Comparing antibody variants against the toxin RatA

The target is RatA, the ribosome-associated toxin of the bacterial RatAB toxin-antitoxin module.

Target sequence: MTEIHRSAQVPYGAAQMYALVTDVASYPQFLPWCDNVEVLQESDAEVQARVSLAVGKLHQHFTTRNRLQPYDSVVMELVEGPFKHLTGFWKFQPLDAGCHVSLDMRFEFKNTLTRLALGGPFNKFANTLMDAFIQRAHDMYG

Starting antibody Fv, with heavy (HC) and light (LC) chains each numbered sequentially: VH: QVQLVQSGAEVKKPGASVKVSCKAFGYTFTGYLIHWVRQAPGQGLEWVGWIFPGTGRTRYAQKFQGRVTMTRDTSISTAYMELSRLRSDDTAVYYCARLPSVRHLFFISWGQGTMVTVSS VL: DIQMTQSPSSVSASVGDRVTIACQASQYIGRALNWYQQRPGKAPQLLIYAASTLQSGVPSRFSGSGSGTDFTLTINSLQPEDFATYYCQQVGVAPYTFGGGTKLEIK

Here is the predicted structure of the unmutated complex.
């Protein structure tokens, strides 16, 4: 079981940061190794999306169901993919100036073969998520 | 395609309560926030709060906390805003409004407005 | 709460004029600013979002500019249907507050 815990204080509002994180269709524009996102279902309550990663000649996809608490939190759960377990939790806490954004992520690959093939690329993707969203926020709101 | 239709005008005395309705058409009612915005005669717009019909979760502007209650009836795709202990300065047109989604922070669809008059 | 100050509160102009309306936020909001038009007896209608992006169906004589705390709505070659009240709204920090409005009147 791999766990990622990242947080940051940003000068942008909780709703702005929430909008970036939940706009999954835009992920290929700014997330490393994300080459496509297919939105399967979308409302203010839920986003279901198929995310495609490409690192060199390695291509893989997984599908997530993201349960939304508008402007407050996102719970990400695995629907389908090379994982035994995949969960994520985004929290957006308003501050007087900006917000505190946190990400908690846990995952485990189905077997040793998938871990050896995908572990390095996916760990790098997971560990750079917060930095990529902060940079995207600077690009869009700064 | 999205349409929000509100209840008719109301005249109330100070101290009473008013409940304004907003019936939604053309989309999945439980999937999107409904906001309420008011406008006193000759004055600007003032955000009152929102309700998420899917869960019933609400958020109110601090000014209205304790006097406003937002509810919904999902069987008839209708949201409600109730304002209690009415004062003459609550006289306003009350609008329900919708964003395209929580990801797009602008009001694209508005109800026609409900005039609430508070007079003795 | 972020206070939004619009100026002027009213302006008189003639058809064909160029009109500029200013909006100032009490703190940094980046480009998180919308402009609405409201005709008498009607609900507000979105003109511009994200400070400068024109909503679909809005005439090109409308434009928005600015970022940070200072924003401008410009109407080039004023038309008779443009006599209305205009509101800015910030969406950077909840609660999402509106400016006091600018009434555009025929001269």
């Amino acid at each position: 079981m791999t766990e990622i815990h990242r947080s940051a204080q940003v000068p942008y509002g909780a709703a702005q940061m929430y909008a970036l994180v939940t706009d999954v269709a835009s992920y290929p524009q700014f997330l490393p190794w994300c080459d496509n996102v297919e939105v399967l279902q979308e409302s203010d309550a839920e986003v279901q999306a198929r995310v495609s990663l490409a690192v060199g000649k390695l291509h893989q996809h997984f599908t997530t169901r993201n349960r939304l608490q508008p402007y407050d939190s996102v719970v990400m759960e695995l629907v389908e993919g090379p994982f035994k377990h995949l969960t994520g939790f985004w929290k957006f806490q308003p501050l007087d100036a900006g917000c505190h954004v946190s990400l908690d992520m846990r995952f485990e690959f189905k077997n040793t073969l998938t871990r050896l093939a995908l572990g390095g690329p996916f760990n790098k993707f997971a560990n750079t998520l917060m930095d990529a969203f902060i940079q995207r926020a600077h690009d869009m709101y700064g | 395609q999205v349409q929000l239709v509100q209840s008719g005008a109301e005249v109330k005395k100070p101290g009473a309560s008013v409940k304004v309705s907003c019936k939604a058409f053309g989309y999945t009612f439980t999937g999107y926030l409904i906001h309420w915005v008011r406008q006193a005669p000759g004055q600007g717009l003032e955000w009152v709060g929102w309700i998420f019909p899917g869960t019933g979760r609400t958020r109110y502007a601090q000014k209205f906390q304790g006097r406003v209650t937002m509810t919904r009836d999902t069987s008839i795709s209708t949201a409600y805003m109730e304002l209690s202990r009415l004062r003459s300065d609550d006289t306003a047109v009350y609008y329900c409004a919708r964003l395209p989604s929580v990801r797009h922070l602008f009001f694209i669809s508005w109800g026609q407005g409900t005039m609430v008059t508070v007079s003795s | 709460d972020i206070q939004m100050t619009q100026s002027p509160s009213s302006v008189s102009a003639s058809v064909g004029d160029r009109v500029t309306i200013a909006c100032q936020a009490s703190q940094y909001i980046g480009r998180a600013l919308n402009w609405y038009q409201q005709r008498p007896g009607k609900a507000p209608q979105l003109l511009i979002y994200a400070a400068s992006t024109l909503q679909s169906g809005v005439p090109s004589r409308f434009s928005g500019s600015g970022s940070g705390t200072d924003f401008t709505l410009t109407i080039n070659s004023l038309q008779p249907e443009d006599f209305a009240t205009y509101y800015c709204q910030q969406v950077g920090v909840a609660p999402y507050t509106f400016g006091g409005g600018t009434k555009l009147e025929i001269k």

Every structure here is modeled, and every binding outcome is a prediction drawn from those models, not a measurement.

The first trial makes HC L33K in the starting design, and computed binding goes down. In CDR-H1, Leu33 rests against the target's Pro70 and Tyr71 while its backbone hydrogen bonds to the target's Asp44. With lysine, the antibody cannot be placed reliably, so there are no new contacts to inspect. A charged side chain probably sits poorly against those rings. The starting design remains the parent sequence, the best so far and the basis for the next variant.

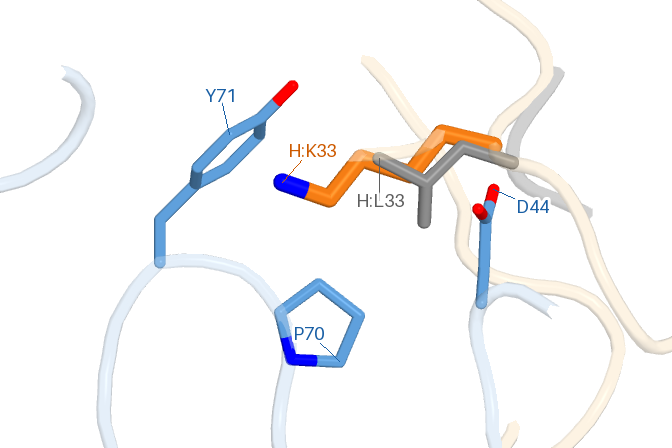
HC L33K laid onto the parent's pose near target Asp44, Pro70 and Tyr71, with the old side chain gray, the new one orange and target residues blue. Only one of the repeated predictions is pictured each time, with dashes for its possible hydrogen bonds; a bond that most other predictions lack is treated as absent in the text.

HC V102L, in CDR-H3, also lowers computed binding. Val102 nestles among the target's Tyr18, Asp44, Pro70 and Tyr71, with a backbone hydrogen bond to Asp44. The leucine variant has no dependable modeled position. Both side chains are hydrophobic, so the likely problem is shape: leucine reaches farther and may not fit.

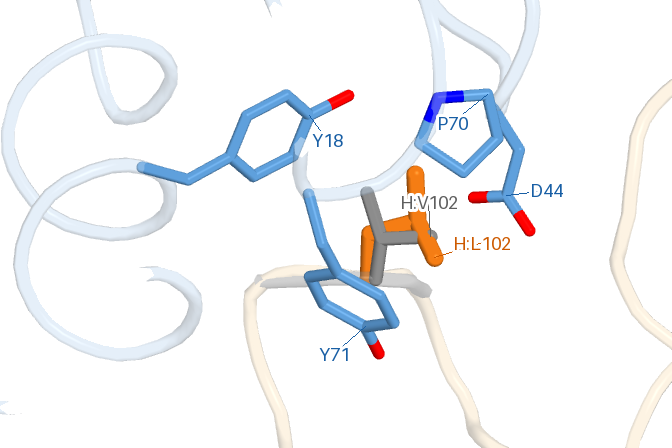
HC V102L among target Tyr18, Asp44, Pro70 and Tyr71.

With HC Y32P, computed binding falls. Tyr32 of CDR-H1 lies against the target's Ser43 and Asp44, and the arrangement of the complex becomes uncertain once proline replaces it. Proline removes the aromatic surface and restricts the backbone, which could disturb the hydrogen bonds that neighboring HC Gly31 and Leu33 make to Asp44.

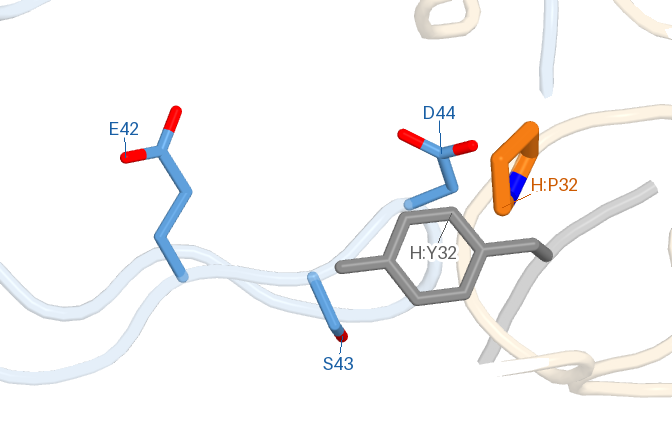
HC Y32P beside target Glu42, Ser43 and Asp44.

The next trial makes HC R57T in CDR-H2, and computed binding goes up. Arg57 hydrogen bonds to the backbone of the target's Pro70, whereas threonine makes no lasting contact. Elsewhere, HC Val102 gains a backbone hydrogen bond to the target's Tyr71. Removing a long, flexible side chain may let nearby loops settle, though the contacts do not establish this. R57T joins the parent sequence.

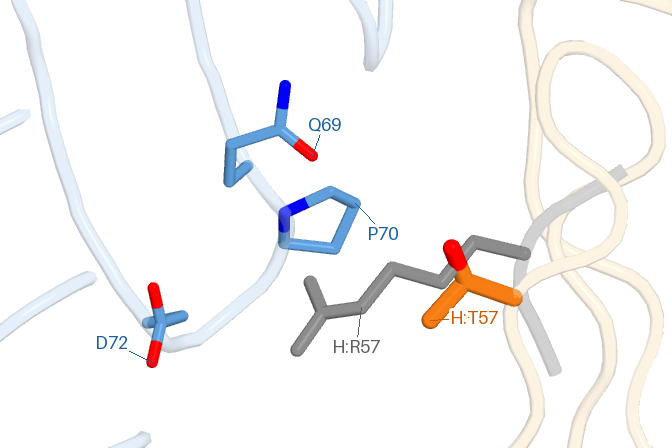
HC R57T with target Gln69, Pro70 and Asp72.

Combining HC L33Y with HC V102F sends computed binding sharply down. Both original residues touch the target's Pro70 and Tyr71 and hold its Asp44 through their backbones. The variant yields no trustworthy pose. Adding aromatic rings here probably overcrowds the site, in keeping with V102L, but the loss cannot be divided between the mutations.

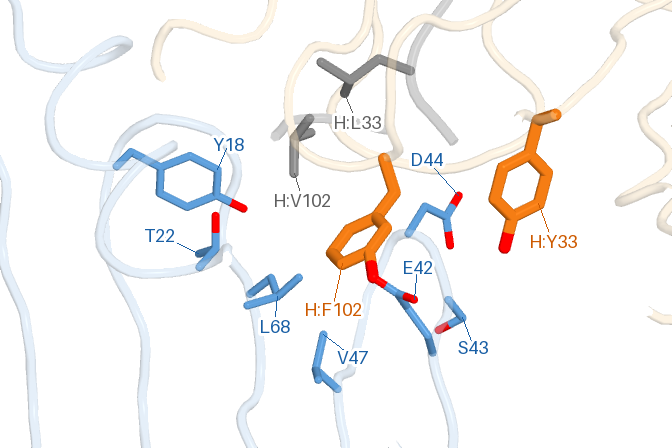
HC L33Y and V102F with target residues including Tyr18, Thr22, Asp44, Val47 and Leu68.

LC Y96F, in CDR-L3, raises computed binding. Tyr96 only grazes the target's Ala15 and Tyr71, while phenylalanine packs against both. The mutation removes just a hydroxyl, suggesting that this spot prefers a wholly nonpolar ring. Other contacts shift too: LC Tyr28 meets the target's Pro11, for example, and HC Val102 loses its hydrogen bond to Tyr71. The mutation is carried forward.

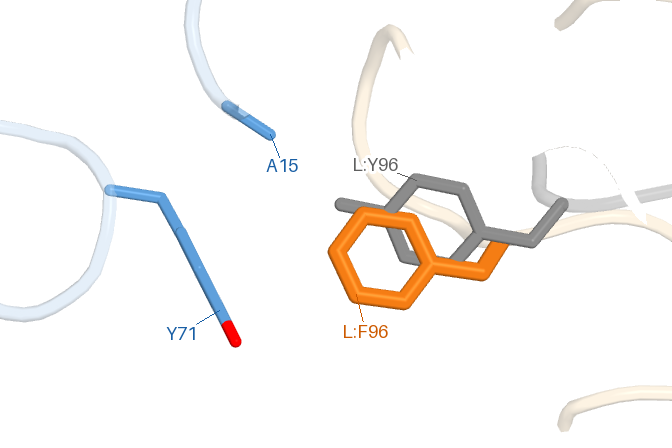
LC Y96F next to target Ala15 and Tyr71.

LC R31K and LC V91G come as a pair, and computed binding goes up again. Before and after, position 31 lightly brushes the target's Gln16 and its C-terminal Met140 to Gly142, and position 91 just reaches its Ala15 and Gln16. These contacts do not explain the gain. The visible changes surround the target's Tyr71, which regains the hydrogen bond from HC Val102 and trades packing with HC Leu105 for packing with LC Ala94. Both mutations enter the parent sequence, with their separate effects unknown.

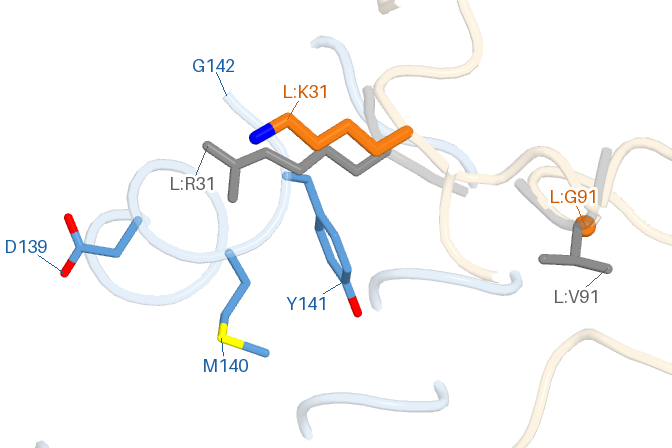
LC R31K and V91G with target Asp139, Met140, Tyr141 and Gly142.

After LC Y28V, computed binding is about the same. In CDR-L1, Tyr28 leans on the target's Pro11 and Tyr12, while valine only skims its Pro11 and Asp96. Neighboring LC Gln27 gains packing against Asp96, which may offset the loss. The ring appears dispensable, but the parent sequence keeps it.

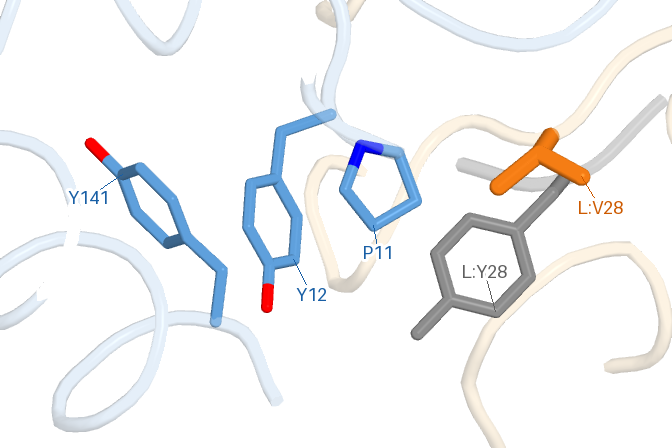
LC Y28V near target Pro11, Tyr12 and Tyr141.

A trial pairing HC L99F with LC F96L brings computed binding down. HC position 99 makes only glancing contact with the target's Tyr71 as either leucine or phenylalanine. At LC position 96, leucine gives up the ring's packing against the target's Ala15 and Tyr71. That lost packing is a plausible cause, although neither mutation is tested alone.

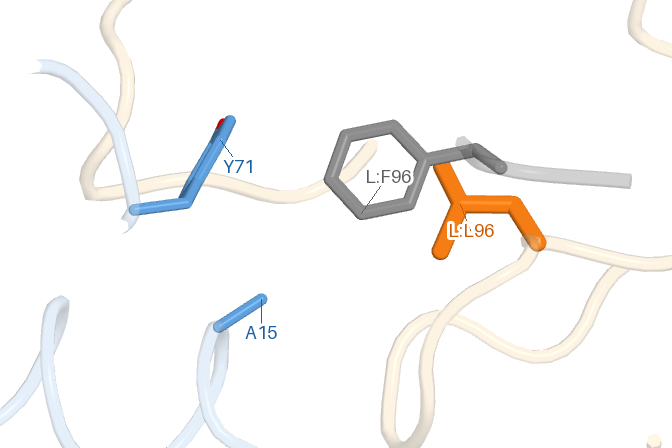
LC F96L with target Ala15 and Tyr71.

When HC F52L and HC L99R are made together, computed binding rises substantially. Phe52 contacts the target's Asp44 and Ala45, and the smaller leucine sits against its Ala45 and Pro70. Arg99 hydrogen bonds to the target's Tyr71, which Leu99 scarcely reaches. HC Tyr32 and HC Arg103 also gain hydrogen bonds to the target backbone, at Glu42 and Ser43 respectively. Although some other contacts are lost, the pair seems to seat the heavy chain better on these target loops. Both are kept, and they share the credit.

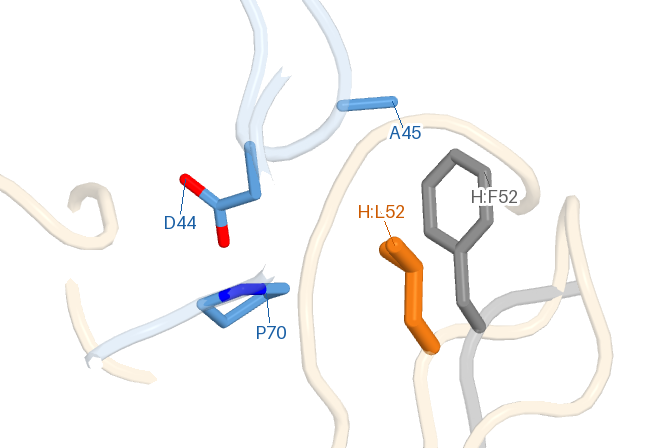
HC F52L beside target Asp44, Ala45 and Pro70.

LC G92K with LC V93K produces a steep drop in computed binding. The backbone of Gly92 hydrogen bonds to the backbone of the target's Ala14, Ala15 and Gln16, at the start of a helix, while Val93 touches the target only lightly. The double lysine variant cannot be positioned with confidence. Having no side chain may be what lets glycine approach so closely, though the added charge or the change at position 93 could also matter.

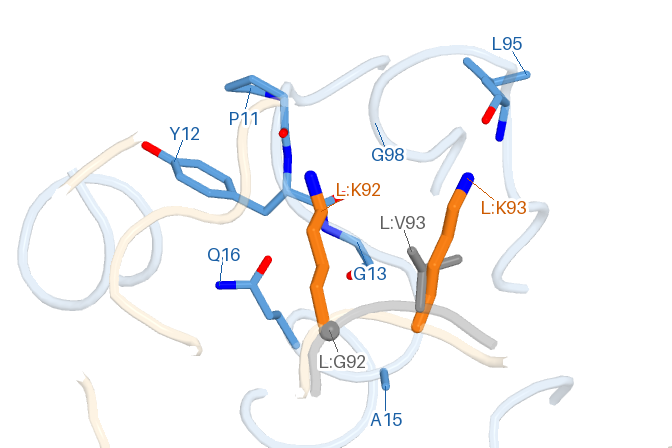
LC G92K and V93K laid onto the parent's pose, with target residues including Pro11, Tyr12, Gly13, Ala15 and Gln16.

LC F96D moves computed binding down. Aspartate makes no stable contact where phenylalanine packs against the target's Ala15 and Tyr71, and LC Gly92 loses its hydrogen bonds to the target's Ala14 and Gln16. Taken with the tyrosine and leucine variants, this suggests that the position benefits from both the size and the nonpolar character of phenylalanine.

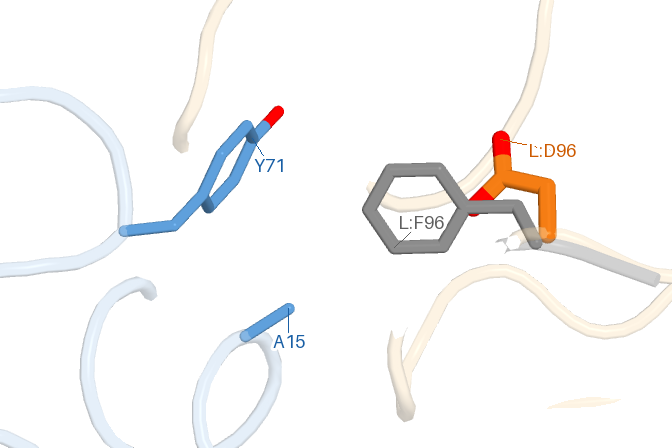
LC F96D near target Ala15 and Tyr71.

With HC Y32D, computed binding goes far down. Tyr32 covers the target's Ser43 and Asp44 and hydrogen bonds to the backbone of its Glu42. Aspartate gives up those contacts and puts a negative charge close to Asp44. Repulsion from this acidic stretch probably compounds the loss of the ring.

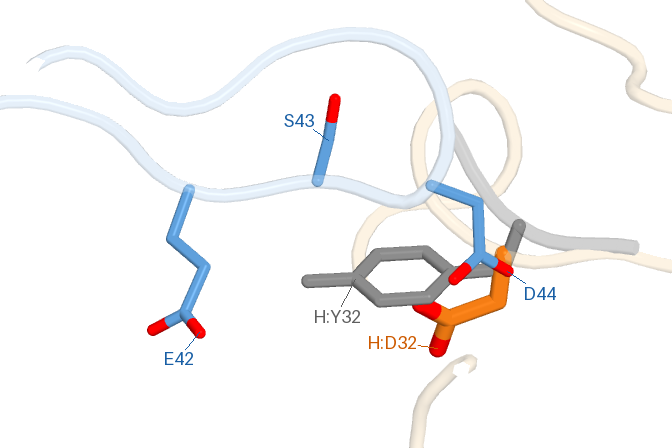
HC Y32D with target Glu42, Ser43 and Asp44.

Together, HC G31I and HC L105W cut computed binding by a large margin. Ile31 keeps glycine's backbone hydrogen bond to the target's Asp44 and adds contact with its Ser43. At position 105, packing moves from the target's Ala15 and Gln16 to its Ala19 and Tyr141. HC Arg99 gains a salt bridge to Asp44, but HC Tyr32 loses its packing on Ser43 and Asp44. The bulkier pair may distort the fit in ways the new contacts cannot repay, and neither mutation can be singled out.

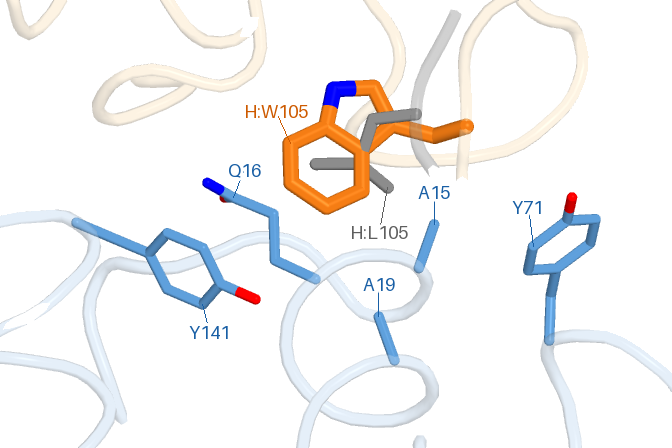
HC L105W among target Ala15, Gln16, Ala19, Tyr71 and Tyr141.

The best design of the series carries HC F52L, R57T and L99R with LC R31K, V91G and Y96F. Its computed binding is far above that of the starting design, and its interface is modeled with confidence.

Final sequence: VH: QVQLVQSGAEVKKPGASVKVSCKAFGYTFTGYLIHWVRQAPGQGLEWVGWILPGTGTTRYAQKFQGRVTMTRDTSISTAYMELSRLRSDDTAVYYCARRPSVRHLFFISWGQGTMVTVSS VL: DIQMTQSPSSVSASVGDRVTIACQASQYIGKALNWYQQRPGKAPQLLIYAASTLQSGVPSRFSGSGSGTDFTLTINSLQPEDFATYYCQQGGVAPFTFGGGTKLEIK

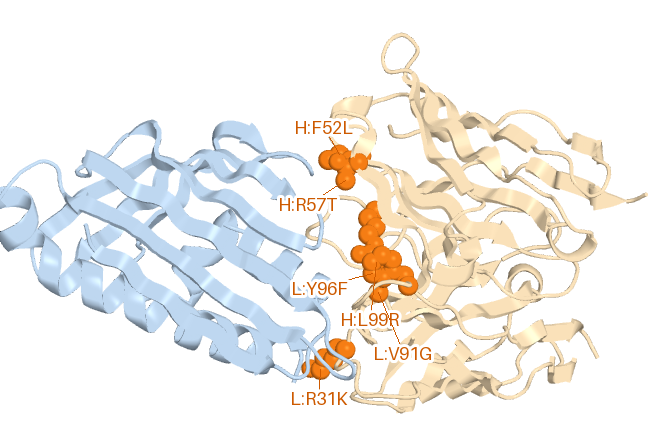
The final complex, with the target pale blue, the antibody pale orange and side chains that differ from the start as orange spheres.

The predictions favor a heavy chain that grips RatA's Glu42 to Ala45 stretch and its Pro70 and Tyr71 loop. The backbones of HC Gly31, Leu33 and Val102 hydrogen bond to the target's Asp44, supported by tyrosine at HC 32 and a salt bridge from HC Arg103 to the target's Glu42. Modest hydrophobic side chains suit this site: leucine at HC 33 and valine at HC 102. Threonine is preferred to arginine at HC 57, and leucine at HC 52 is favored in combination with a hydrogen-bonding arginine at HC 99.

On the light chain, the predictions favor phenylalanine at 96 against the target's Ala15 and Tyr71, glycine at 92 against the start of the target helix, and Lys31 paired with Gly91, while position 28 tolerates a smaller residue. They argue against charge at HC 33, proline or aspartate at HC 32, aspartate at LC 96 and paired lysines at LC 92 and 93. Extra bulk is also disfavored at HC 102, alone or with HC 33, and at HC 31 and 105 together.